# Design review: a minibinder for a bacterial DUF2283 protein

The target was a bacterial DUF2283 domain-containing protein.

Target sequence: MKDIYYDAEGDILTVNFPHAKVKKETGLEIADTIVLYFDTVEEKPLQMIFICYNRLVQYSRRKPIVLDKLASYPKRLQRLVLKLIQQAPVSNFLEVKALDKDSRHTVRVKKLVLEPKLLEAA

Starting binder: MLTEKEEAYLEELRKLAKKKNYSIKVKYLAGKVYFMIMRKDPDDDISTVHFVASSLKKIEKFLKQ

Every effect reported here rests on a computed assessment of a predicted complex, so neither structures nor outcomes were measured.

## The loop at position 30 and the second and third strands

Scoring placed p.Ala30Gly + p.Phe51Met above the starting binder in predicted binding, and this design became the reference, the base for subsequent replacements. Binder Ala30 had rested against target Arg55, whereas glycine only grazed Arg55 and Cys52. Binder position 51 brushed target Tyr37 both before and after, and binder Lys27 stopped packing against target Asp32. These contacts did not explain the gain, and neither replacement could be credited alone.

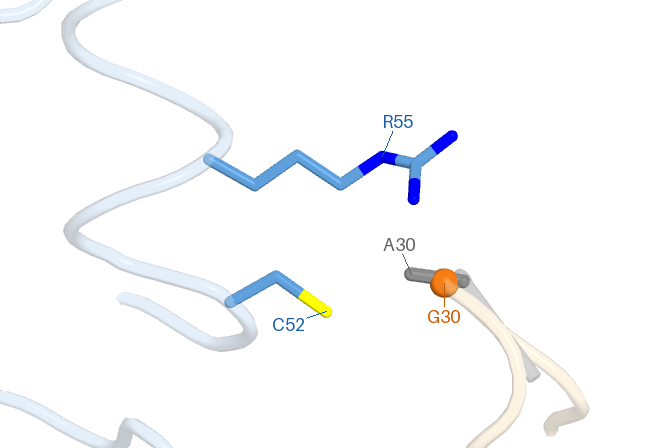
The p.Ala30Gly site, with the old side chain in gray, the new residue in orange, and target Cys52 and Arg55 in blue. Here and below, any dashes link polar atoms that lie close in one sampled model; the discussion ignores those that don't recur across predictions.

Had p.Val49Ile been adopted, the reference would have been by far the better predicted binder. In the third strand, binder Val49 made backbone hydrogen bonds to target Gly27 and Tyr37 and lay against Val35. Isoleucine kept all of this and also reached target Glu29. No lost contact accounted for the drop, though an extra methyl group may fit poorly where the two backbones pair.

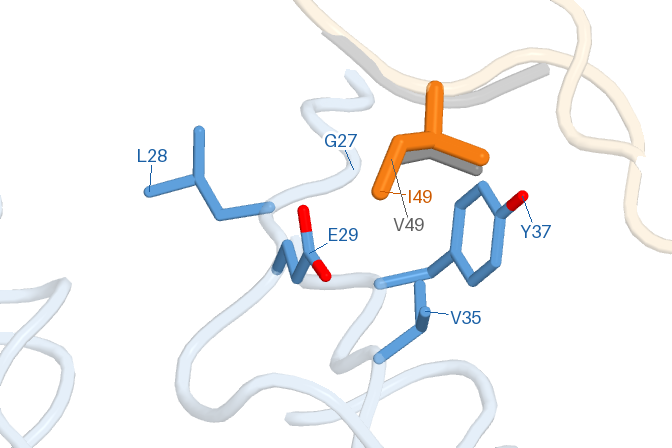
The p.Val49Ile replacement beside target Gly27, Glu29, Val35 and Tyr37.

According to the structural model, p.Tyr34Leu greatly decreased binding. Binder Tyr34, in the second strand, had hydrogen-bonded to the backbone of target Gly10 and packed against Gly10, Ile12, Ile51 and Cys52. Leucine held only the two isoleucines, and binder Val52 lost its contact with target Ile51. New packing by binder Lys27 and Leu29 did not compensate, suggesting that this site needed more than hydrophobicity.

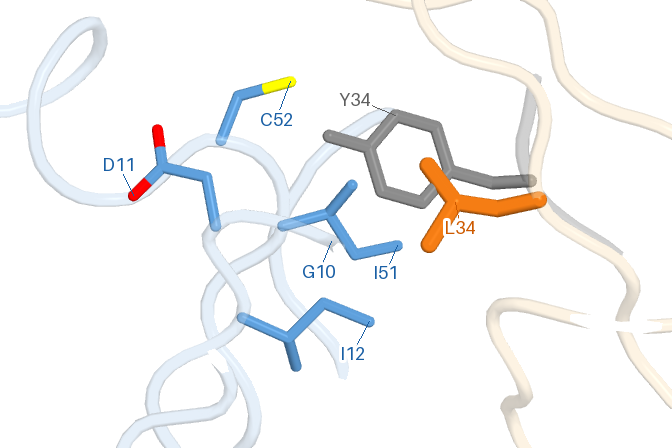
The p.Tyr34Leu replacement with target Gly10, Ile12, Ile51 and Cys52.

For the binder in complex with the target, p.Ala53Phe was predicted to reduce affinity. Binder Ala53, in the third strand, had lightly touched target Ile12, while phenylalanine found no lasting contact. The large ring probably could not settle there, although binder Lys27 regained its packing against target Asp32.

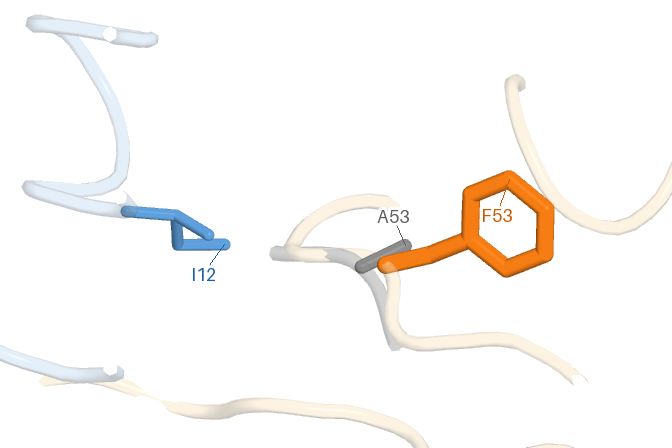
The p.Ala53Phe replacement near target Ile12.

Scoring put p.Ser47Leu + p.Val49Arg far below the reference in predicted binding. Binder Arg49 formed a salt bridge with target Glu29 but lost the backbone pairing with Gly27, and Leu47 gave up serine's faint contact with target Leu28. Binder Thr48 now packed against target Gly27, while binder Met36 came away from target Glu29. Disturbed strand pairing was a plausible cause, but the two replacements were not separated.

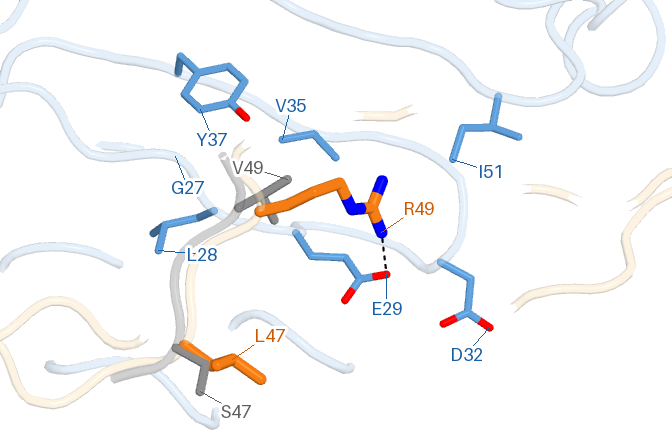
The p.Ser47Leu + p.Val49Arg replacements with target Gly27, Leu28, Glu29 and Val35.

If p.Tyr34Glu had gone ahead, the reference would have bound much more strongly, by prediction. Glutamate retained only the packing against target Ile12 and Ile51. Binder Leu29 gained contacts, but binder Lys27 lost its hydrogen bond to target Asp32, and binder Lys58 its salt bridge to target Asp7. As with leucine, losing the ring and its hydrogen bond probably mattered, and a carboxylate is poorly suited to nonpolar neighbours.

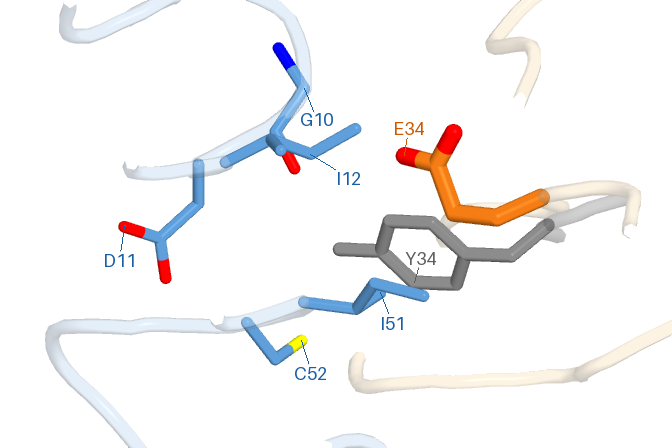
The p.Tyr34Glu replacement among target Gly10, Ile12, Ile51 and Cys52.

In the model, p.Tyr34Trp + p.Ser47Gly sharply decreased binding. Binder Trp34 preserved the hydrogen bond to target Gly10 and all packing except that against Gly10 itself. Binder Gly47 skimmed target Gly27, Leu28 and Tyr73. A bulkier ring, a more flexible third strand or both could have been responsible.

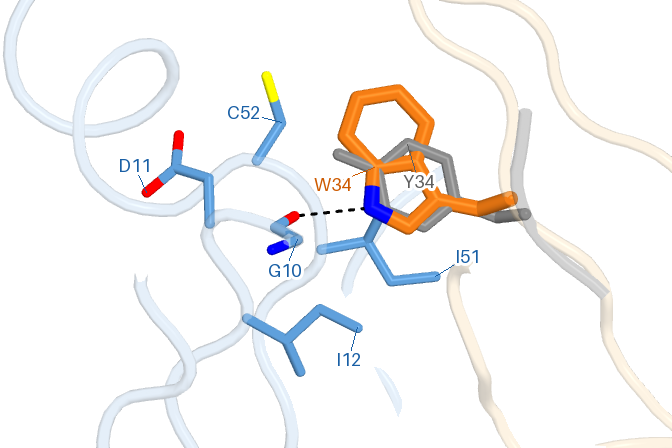
The p.Tyr34Trp replacement of this pair, with target Gly10, Ile12, Ile51 and Cys52.

## The first strand and the flanking contacts

Within the complex, p.Lys27Gly + p.Leu29Ile was a strongly affinity-reducing change, as computed. Binder Lys27 had made salt bridges to target Glu29 and Asp32 and a hydrogen bond to the Asp32 backbone, all of which glycine removed. Binder Ile29 settled against target Thr33 and Cys52, while binder Tyr34 lost its packing with target Gly10 and Cys52. Removing a positive charge from this acidic patch likely hurt, though its share was not isolated.

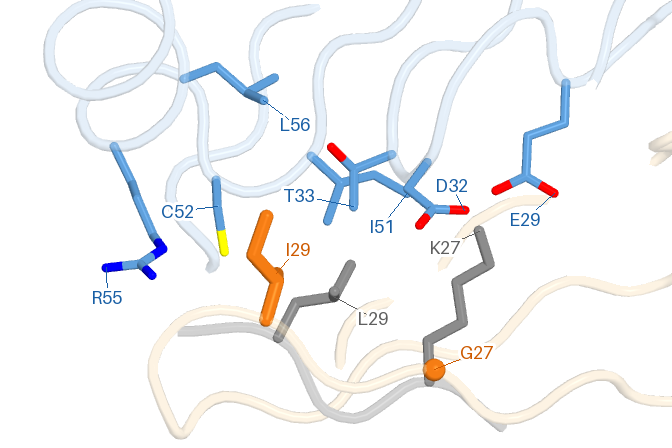
The p.Lys27Gly + p.Leu29Ile replacements facing target Glu29, Asp32, Thr33 and Cys52.

Scoring left p.Tyr28Asn + p.Thr48Leu about level with the reference in predicted binding, and the pair was not carried forward. Binder position 28 had no stable target contact with either side chain, and position 48 only brushed target Thr26, Gly27 and Leu28. Added packing elsewhere, including binder Asp44 against target Pro74, brought no evident benefit.

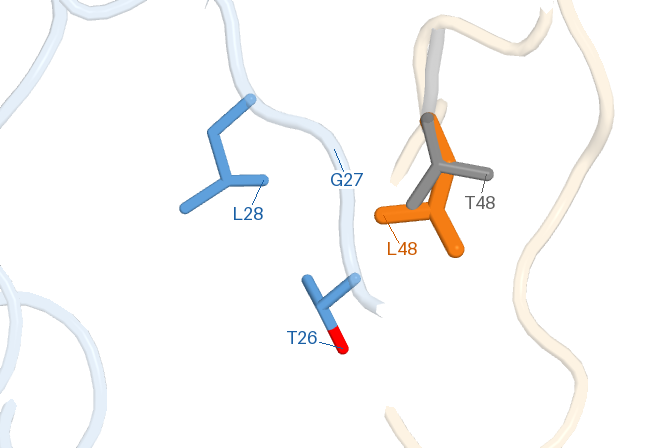
The p.Thr48Leu replacement alongside target Thr26, Gly27 and Leu28.

Adopting p.Ile46Asn would have left the reference the far stronger predicted binder. Binder Ile46, in the third strand, had packed against Tyr73 and Pro74 in a target loop. Asparagine kept only Tyr73, and new contact between binder Leu29 and target Ile51 did not offset the loss. The two target rings appeared to prefer a hydrocarbon partner to a polar amide.

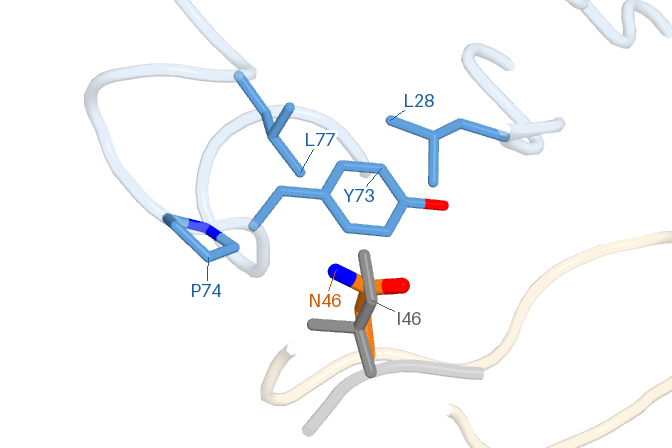
The p.Ile46Asn replacement with target Leu28, Tyr73, Pro74 and Leu77.

The model indicated that p.Met38Asp decreased binding. Binder Met38, in the second strand, had made only glancing contact with target Glu29, and aspartate made none that persisted. Repulsion between the two acids may have mattered more than the small contact lost.

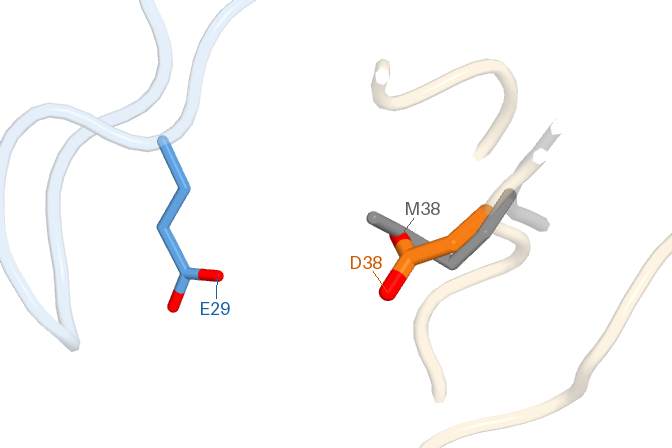
The p.Met38Asp replacement near target Glu29.

## The face of the first and second strands

For the bound minibinder, p.Tyr34Trp alone was predicted to lower affinity. Tryptophan again kept the hydrogen bond to target Gly10 and the contacts with Ile12, Ile51 and Cys52, while losing the Gly10 packing. The penalty was milder than for leucine or glutamate, consistent with a hydrogen-bonding ring partly standing in for tyrosine. It was also milder than in the paired design, implying that p.Ser47Gly had added a cost there.

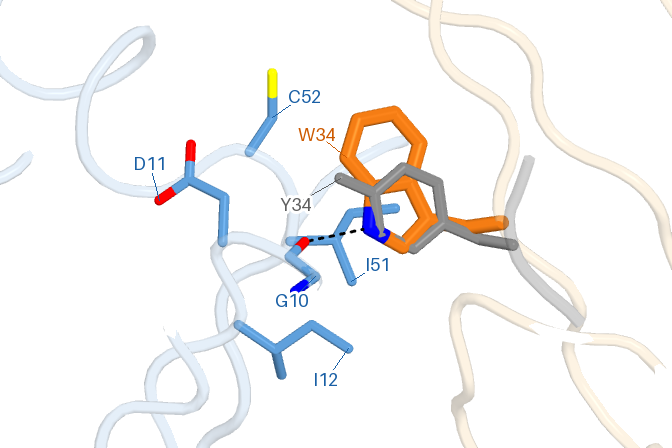
The single p.Tyr34Trp replacement with target Gly10, Ile12, Ile51 and Cys52.

Scoring ranked p.Lys25Glu below the reference in predicted binding. Binder Lys25 had formed a salt bridge with target Glu29 while lying near the like charge of target Lys69. Glutamate instead set an acid beside Glu29, and binder Lys27 lost its hydrogen bond to target Asp32. Complementing Glu29 apparently counted for more than avoiding Lys69.

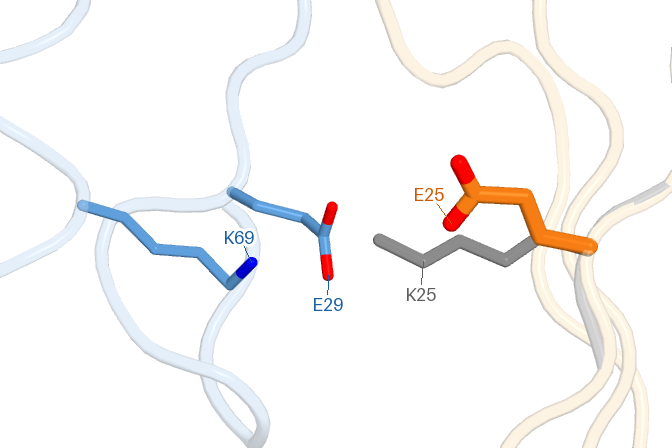
The p.Lys25Glu replacement with target Glu29 and Lys69.

Had p.Leu29Phe gone ahead, the reference would have been the better binder in the model. Binder Leu29 had lightly touched target Asp32, Thr33, Ile51 and Cys52. Phenylalanine packed against target Thr33, Cys52 and Leu56, and binder Lys27 gained packing with target Asp32. The added contacts left the decline unexplained.

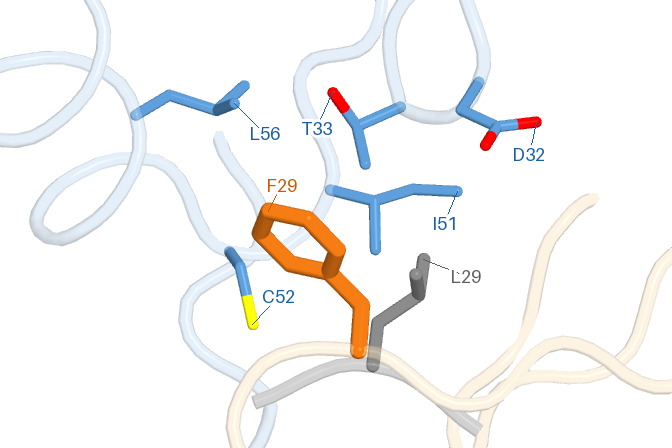
The p.Leu29Phe replacement beside target Thr33, Cys52 and Leu56.

According to the structural model, p.Met36Leu increased binding, and this design became the reference. Like methionine, binder Leu36 lay against target Glu29. Binder Leu29 gained packing with target Thr33, while binder Tyr34 lost its packing with target Gly10 but kept the hydrogen bond. The contacts gave no clear cause, though the less flexible leucine may have been easier to order at the interface.

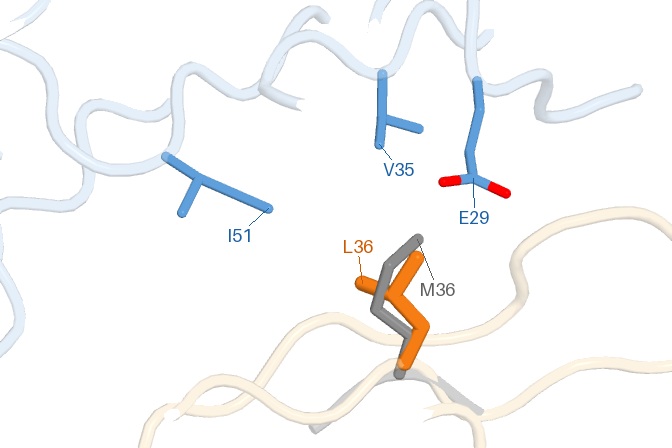
The p.Met36Leu replacement with target Glu29, Val35 and Ile51.

In the complex, p.Lys32Ile was computed to reduce affinity relative to the new reference. Binder Lys32 had hydrogen-bonded to the backbone of target Glu9, which an isoleucine side chain cannot do, and Ile32 merely grazed target Gly10. Binder Tyr34 regained its Gly10 packing, but binder Leu29 came off target Thr33. The missing hydrogen bond was the likeliest explanation.

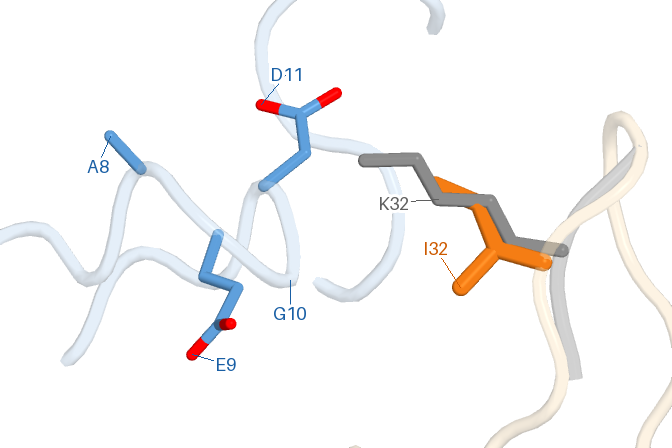
The p.Lys32Ile replacement next to target Ala8, Glu9, Gly10 and Asp11.

## The interface as a whole

The best design carried p.Ala30Gly + p.Met36Leu + p.Phe51Met and was predicted to bind far better than the starting binder.

Final binder: MLTEKEEAYLEELRKLAKKKNYSIKVKYLGGKVYFLIMRKDPDDDISTVHMVASSLKKIEKFLKQ

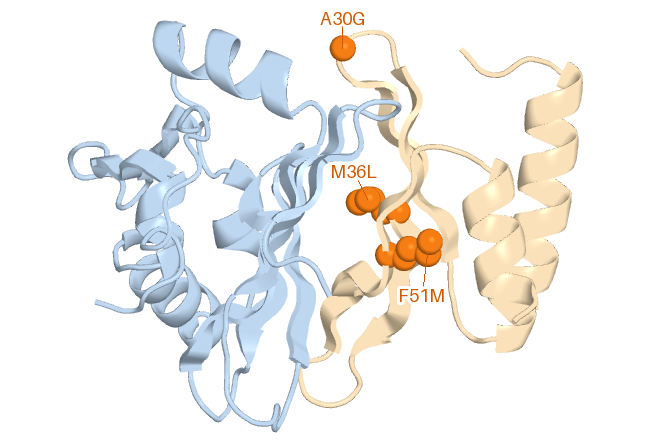
The final complex, with the target in pale blue, the binder in pale orange, and side chains that differ from the start as orange spheres.

The predictions favored a binder whose third strand paired with target Gly27 through a compact Val49, with hydrophobic Ile46 against target Tyr73 and Pro74. At binder position 34 they preferred tyrosine, which combined a hydrogen bond to target Gly10 with packing against Ile12, Ile51 and Cys52. They favored positive charge at binder positions 25 and probably 27, facing target Glu29 and Asp32, along with a hydrogen-bond donor at 32 and leucine at 36. Binder Gly30 and Met51 were supported only as a pair. The final model also held salt bridges from binder Asp41 and Asp43 to target Lys24 and from binder Lys58 to target Asp7, but those positions were never varied.

The predictions disfavored acids at binder positions 25, 34 and 38, asparagine at 46, phenylalanine at 29 or 53, and even a modest enlargement at 49. Extra packing alone was a poor guide to predicted affinity.